Biochemist: The target is an acyl carrier protein from Streptomycetaceae: MSIDNEAVEERVLRIVAAALRAAPGEDTPGPDTDLWSVGLDSLGSVSLMVGLEDEFGVEFPDSMLDRKTFSTVRSISEAIRSLVGSTVDQ

The starting antibody Fv, with heavy (HC) and light (LC) chains each numbered sequentially, is: VH: EVQLVQSGAEVKKPGASVKVSCKASGYTSTRRRMHWVRQAPGQGLEWIGYIHTKYGIATYRRKFQGRVTMTADTSTSTVYMELSSLRSEDTAVYYCARLFTNGSGEDYWGQGTLVTVSS VL: DVQVTQSPSSLSASVGDRVTITCRSSQSLINFLGRNALSWYLHKPGKAPQLLIYEASKRASGVPDRFSGSGSGTDFTLTISSLQPEDFATYYCQQSLRLPYTFGQGTKVEIK

Modelled complex:
Amino acid sequence: MSIDNEAVEERVLRIVAAALRAAPGEDTPGPDTDLWSVGLDSLGSVSLMVGLEDEFGVEFPDSMLDRKTFSTVRSISEAIRSLVGSTVDQ
Amino acid sequence: EVQLVQSGAEVKKPGASVKVSCKASGYTSTRRRMHWVRQAPGQGLEWIGYIHTKYGIATYRRKFQGRVTMTADTSTSTVYMELSSLRSEDTAVYYCARLFTNGSGEDYWGQGTLVTVSS
Amino acid sequence: DVQVTQSPSSLSASVGDRVTITCRSSQSLINFLGRNALSWYLHKPGKAPQLLIYEASKRASGVPDRFSGSGSGTDFTLTISSLQPEDFATYYCQQSLRLPYTFGQGTKVEIK
């Protein structure tokens, strides 16, 4: 059992693509693409946050609910990983 | 200590609505989903849905879509579940719950609210 | 929807007995972390459900050592190593991999 960074990013990308309403395979952002510059808005960001929480079984603390954390697939993936990566040590 | 206190038992007629409240007290900083689960007499537990109390977004099990509405009042730390067009098969004990999240082994459940639907 | 099915539906046992309840899922419950999104609950009439086991094998806070969970993927087991008087109840497995969350039909553990 291990955290697979590629599996996390793949799942994050799928949820992000849905929040941006992108066609499959079309205009998918890279891991460092600024999501706000390619169409993420306030309503989409709420939908994205809730969708990520449901997909990964986590709840983001208030300190992570900011524009910086949700700016890229990579930053989202890092946030998810930090929330779940320590569950073995809890 | 976290506590969830629900409103009292209700008796309703078919076709009416019922609104059950669930008031949270104590510290629950990382849990913003309030789930609702019911148990009809002689039946198992059935998940109804949840409300995300920060954003007011609710998700309902498909069979309840259109008949259930969940709302939250953050000023009183209270969540409500309203079920409309009641039928006899809606007779059940209704629970609110803060279910554990990843990295936690703790649930918090209300005491349950009996809703009886009879003519 | 993901279905979980318990066996047996009921059993009779004596204090001190070892009790085993099984739960089978219609699909794998292993999440993206490699963990099983499977919980076990105890439920007594007039009381709220009580979480016993989460992630298939981790005991919830305050749950006695006699309760243990095992299994992975689609097949799971709750074991009570030495049944106590307070353990006569109905037990439910529950999956939390996908919405809607679903419970098994329950296993009633009764005094023999």

Structural biologist: All structures and binding changes here are computed predictions, not laboratory measurements.

Biochemist: Would LC L33→F hurt the antibody's grip on the target?

Structural biologist: No, it is predicted to improve it. This CDR-L1 leucine rests against target I3 and V84, whereas phenylalanine lies against F56, I80 and V84. The larger ring probably fills that hydrophobic patch better, outweighing some polar contacts lost by HC R32 and R33. This mutant becomes the reference, which we build on and compare against.

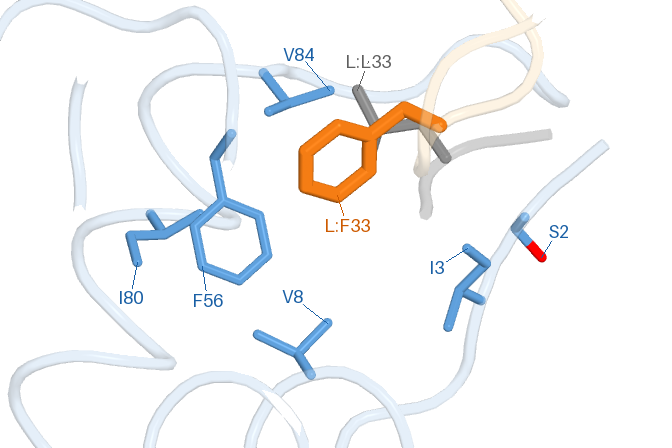
LC L33→F near target I3, F56, I80 and V84, with the old side chain gray, the new one orange and target residues blue. Only one of the repeated predictions is pictured each time, with dashes for its possible hydrogen bonds; some don't hold up in repeat predictions, and the text doesn't count them.

Biochemist: Which direction does affinity move with HC R33→N?

Structural biologist: Sharply downward, in the prediction. This CDR-H1 arginine forms salt bridges with target E53 and D54 and lies against E53 and E59. Asparagine is short and neutral, so it presumably cannot serve that acidic cluster, though the mutant has no reliable pose to inspect.

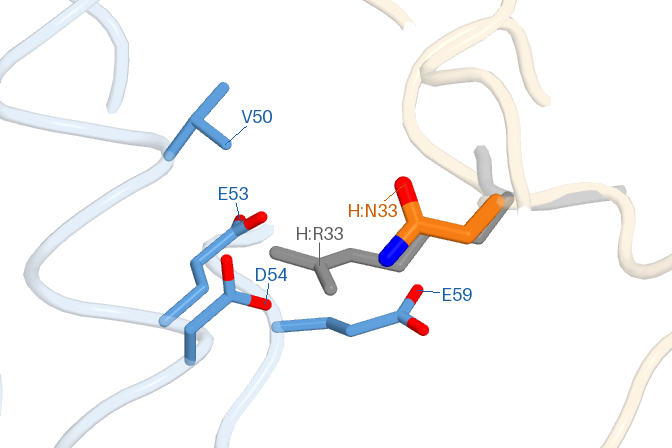
HC R33→N laid onto the reference pose, beside target V50, E53, D54 and E59.

Biochemist: Is HC R32→G likely to hurt the interaction?

Structural biologist: Yes, weaker binding is expected. In CDR-H1, this arginine pairs with target D62 while its backbone hydrogen-bonds to target E59. Glycine loses both and only grazes E59. Removing the charge, and perhaps loosening the loop, could account for the drop.

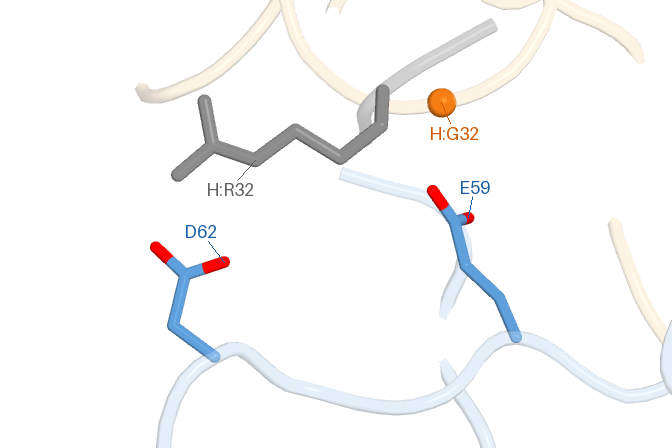
HC R32→G with target E59 and D62.

Biochemist: How does LC L99→P change affinity?

Structural biologist: It is predicted to lower it greatly. The CDR-L3 leucine only brushes target D54, and the mutant cannot be placed with confidence, so contacts don't explain the loss. Proline restricts the backbone and lacks an amide hydrogen, which might distort the loop.

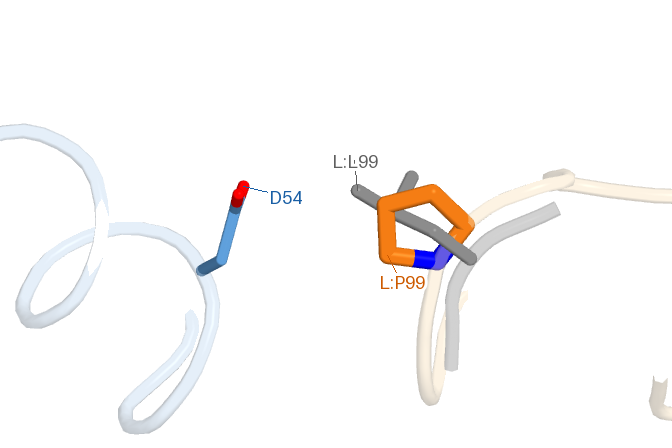
LC L99→P beside target D54.

Biochemist: Would HC Y50→F weaken the grip?

Structural biologist: No, modelled binding holds steady. The CDR-H2 tyrosine hydrogen-bonds to target D54; without the hydroxyl, the ring meets target V50 and the pose shifts. HC R32 loses its backbone bond to target E59, while HC I57 reaches target L43. Gains and losses may cancel, and the reference keeps tyrosine.

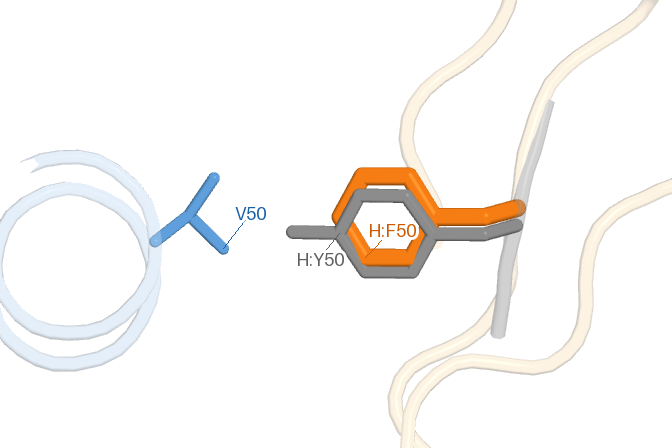
HC Y50→F near target V50, with the old binder laid onto the new pose.

Biochemist: Which way does affinity go with HC R33→H?

Structural biologist: Far downward, by prediction, and no trustworthy pose emerges. Histidine is shorter than arginine and mostly uncharged at neutral pH, so it is probably a poor replacement in the salt bridges to target E53 and D54.

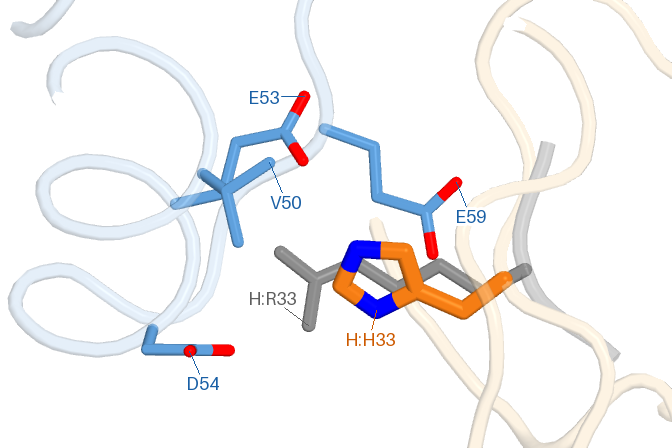
HC R33→H placed on the reference pose, with target V50, E53, D54 and E59.

Biochemist: Could HC T101→Y harm the interaction?

Structural biologist: No, it is expected to stay about the same. This CDR-H3 threonine sits against target E59. Tyrosine keeps that contact and adds target V58, so there seems to be room for a ring but little reward. Threonine stays.

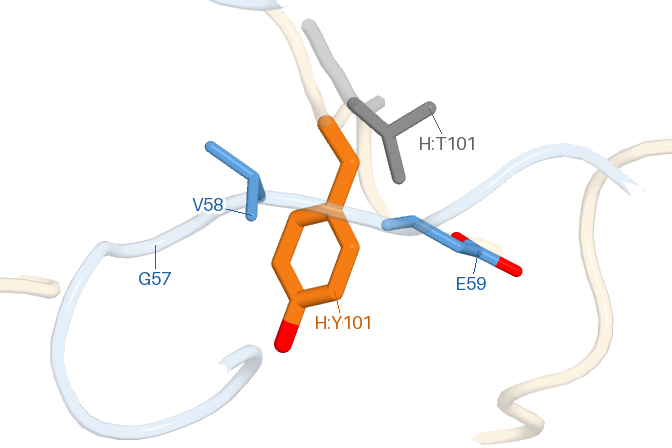
HC T101→Y alongside target G57, V58 and E59.

Biochemist: What does HC R33→A do to affinity?

Structural biologist: Computed affinity falls steeply. A methyl group offers neither arginine's charge for target E53 and D54 nor its reach along E59. That is the likely cause, although there is no dependable model of this complex.

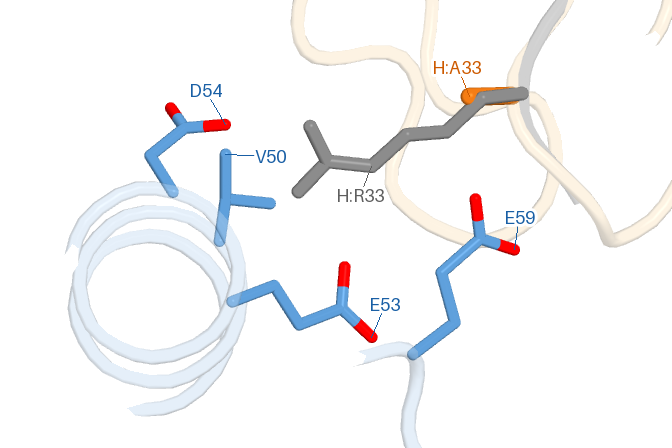
HC R33→A overlaid on the reference pose, near target V50, E53, D54 and E59.

Biochemist: Would HC Y55→I loosen the antibody's hold?

Structural biologist: No, predicted binding is about level. The CDR-H2 tyrosine covers target V46, M49 and L65. Isoleucine gives up L65 but retains the other two, which apparently suffices on this nonpolar surface. The reference is unchanged.

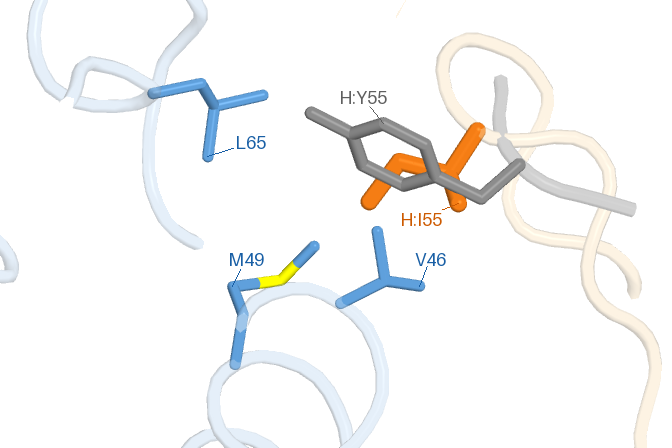
HC Y55→I with target V46, M49 and L65.

Biochemist: And where does affinity move with HC Y55→H?

Structural biologist: Essentially nowhere, in the model. Histidine also keeps target V46 and M49 while losing L65. The position seems to tolerate a smaller, more polar ring, but the substitution isn't carried forward.

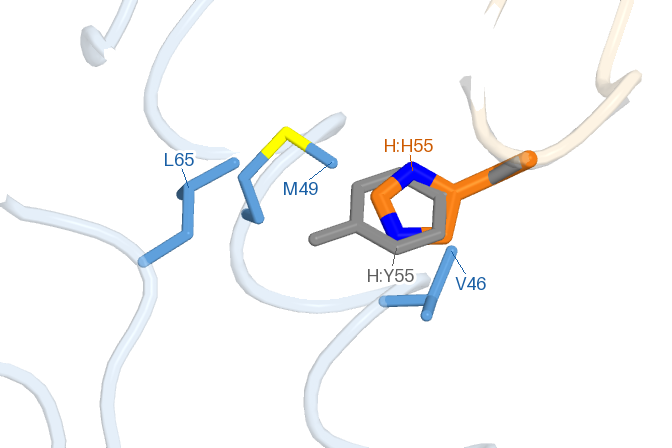
HC Y55→H with target V46, M49 and L65.

Biochemist: Is HC T101→N likely to hurt binding?

Structural biologist: Yes, the prediction is weaker. Asparagine loses threonine's contact with target E59 and only skims G57 and V58. HC R32 also loses its bonds to target E59 and D62, although HC R31 picks up D62. Since threonine and tyrosine both lie against E59, that packing may help seat the neighbouring loop.

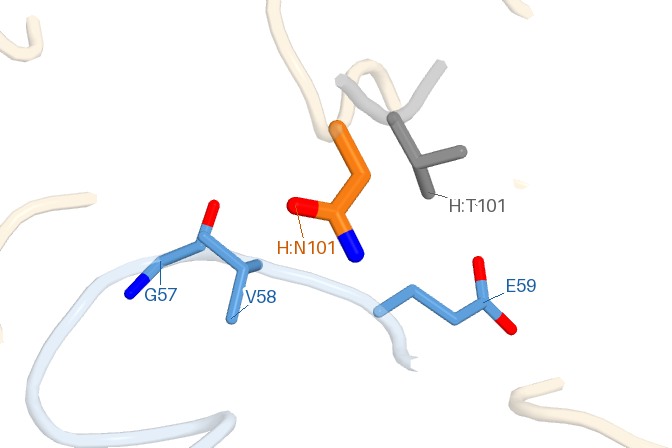
HC T101→N near target G57, V58 and E59.

Biochemist: How does LC F32→I affect affinity?

Structural biologist: It leaves predicted affinity roughly unchanged. This CDR-L1 ring contacts target A7, V8, R11 and F56, and isoleucine holds all but A7. Hydrophobic bulk may matter more than aromaticity here. The reference retains phenylalanine.

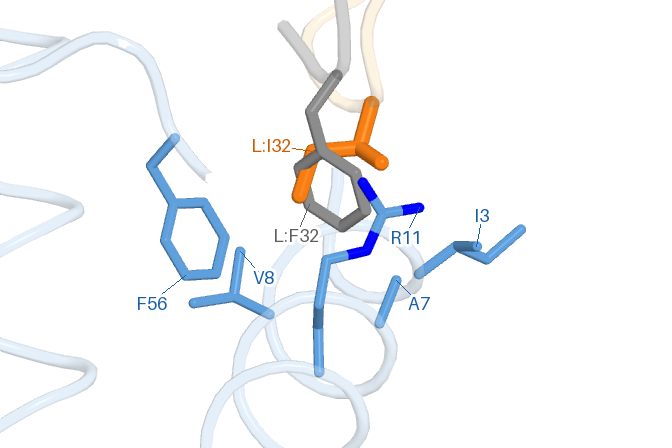
LC F32→I among target A7, V8, R11 and F56.

Biochemist: Would HC Y55→F hurt the grip?

Structural biologist: No, it is expected to strengthen it. The ring keeps target V46 and M49 and exchanges L65 for V50, while HC R33 gains a hydrogen bond to the V50 backbone. Given the level results with isoleucine and histidine, this patch may prefer a side chain that is both aromatic and wholly nonpolar. This mutant, which also carries LC F33, is now the reference.

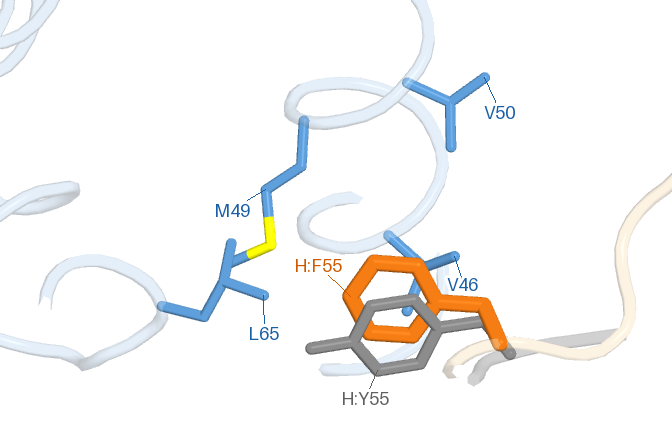
HC Y55→F beside target V46, M49, V50 and L65.

Biochemist: In which direction does HC R32→K take affinity?

Structural biologist: Neither; computed affinity stays about where it is. Lysine preserves both the salt bridge to target D62 and the backbone bond to target E59. Together with the glycine result, that suggests either long, positive side chain will do. Arginine remains.

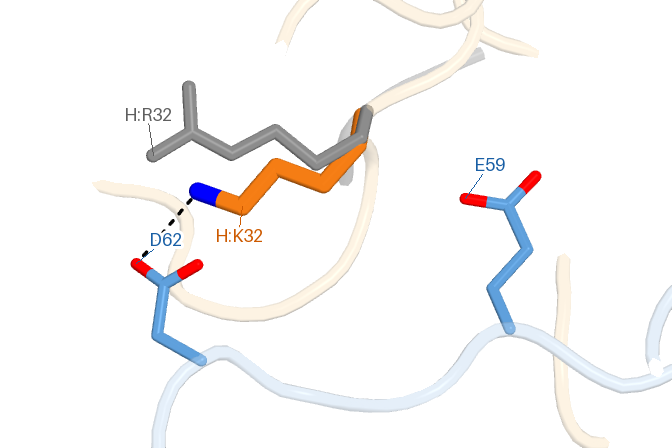
HC R32→K with target E59 and D62.

Biochemist: Is LC F33→H likely to harm the interaction?

Structural biologist: Yes, it is predicted to. Phenylalanine touches target I3, F56, I80 and V84 in the current reference, but histidine keeps only V84. HC R32 also loses its salt bridge to target D62. With leucine and histidine both behind phenylalanine, the patch appears to want size and hydrophobicity together.

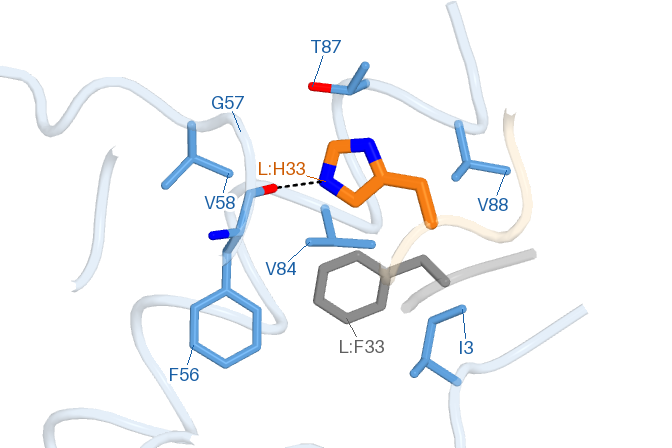
LC F33→H near target I3, F56 and V84.

Biochemist: How does affinity respond to HC R33→Y?

Structural biologist: It drops a long way in the model. Tyrosine lies against target E53 and hydrogen-bonds to it, but arginine's salt bridges to E53 and D54 are gone, as are its contacts with V50 and E59. A neutral hydrogen-bond donor seems unable to replace a positive charge among these carboxylates.

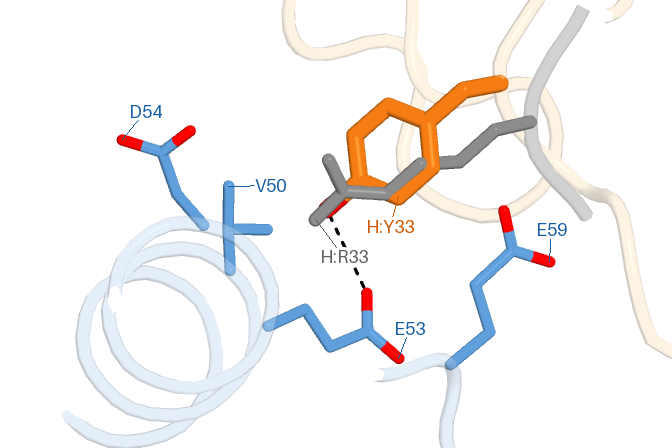
HC R33→Y beside target V50, E53, D54 and E59.

Biochemist: Would HC N102→K weaken the hold?

Structural biologist: Yes, predicted binding weakens. This CDR-H3 asparagine hydrogen-bonds to the target backbone at E59, whereas lysine bonds to it at L83. LC R35 also loses its hydrogen bonds to target V84 and T87. The short amide may simply fit better, despite the acidic surroundings, and it stays.

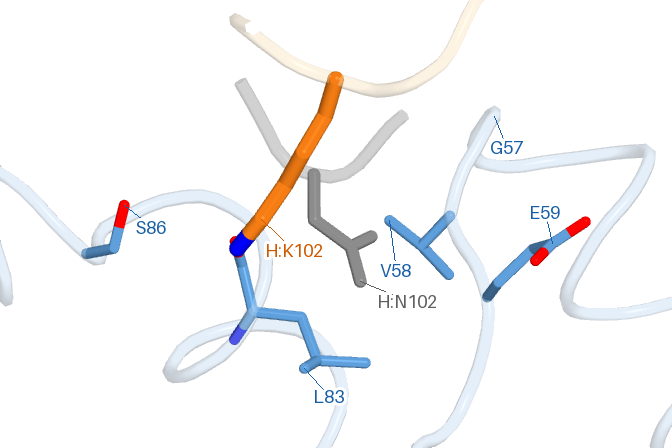
HC N102→K with target G57, V58, E59 and L83.

Biochemist: Which way does affinity move with HC G103→N?

Structural biologist: Upward, by prediction. The CDR-H3 glycine makes no consistent contact, while asparagine nestles against target V58 and L83 and hydrogen-bonds to the E59 backbone. HC N102 also gains a bond to the backbone of target G57. The new side chain probably fills unused space and helps anchor the loop, and this mutant becomes the reference.

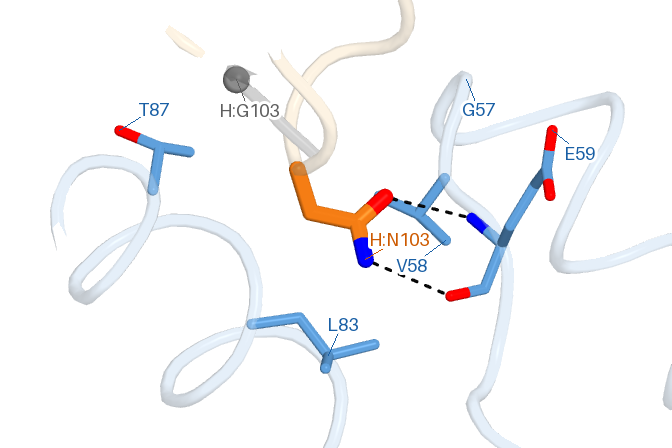
HC G103→N among target G57, V58, E59 and L83.

Biochemist: Which design ranks highest overall?

Structural biologist: The one combining LC L33→F, HC Y55→F and HC G103→N. Its predicted binding is far better than the starting design's, and its interface is modelled with confidence. Its sequence is: VH: EVQLVQSGAEVKKPGASVKVSCKASGYTSTRRRMHWVRQAPGQGLEWIGYIHTKFGIATYRRKFQGRVTMTADTSTSTVYMELSSLRSEDTAVYYCARLFTNNSGEDYWGQGTLVTVSS VL: DVQVTQSPSSLSASVGDRVTITCRSSQSLINFFGRNALSWYLHKPGKAPQLLIYEASKRASGVPDRFSGSGSGTDFTLTISSLQPEDFATYYCQQSLRLPYTFGQGTKVEIK

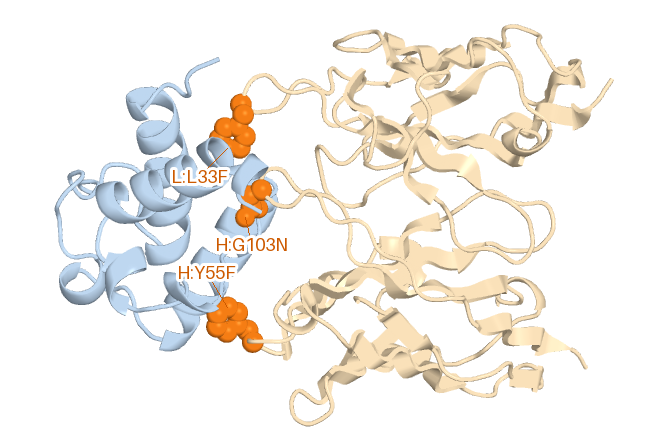
The whole final complex, with the target pale blue, the antibody pale orange and side chains that differ from the start as orange spheres.

Biochemist: So what does this target want from a binder?

Structural biologist: The predictions favor well-placed positive charge, above all arginine at HC 33 facing target E53 and D54. Arginine or lysine at HC 32 serves target D62.

They also favor phenylalanine on two hydrophobic patches: LC 33 against target I3, F56, I80 and V84, and HC 55 against target V46, M49 and V50. In CDR-H3, they prefer asparagines at HC 102 and 103 that hydrogen-bond to the target backbone around G57 and E59, with threonine or tyrosine at HC 101 resting on E59. There is some freedom at LC 32, which accepts isoleucine, and HC 50, which accepts phenylalanine.

The largest predicted losses come from replacing HC R33 or putting proline at LC 99. Glycine at HC 32, asparagine at HC 101, lysine at HC 102 and histidine at LC 33 are also best avoided.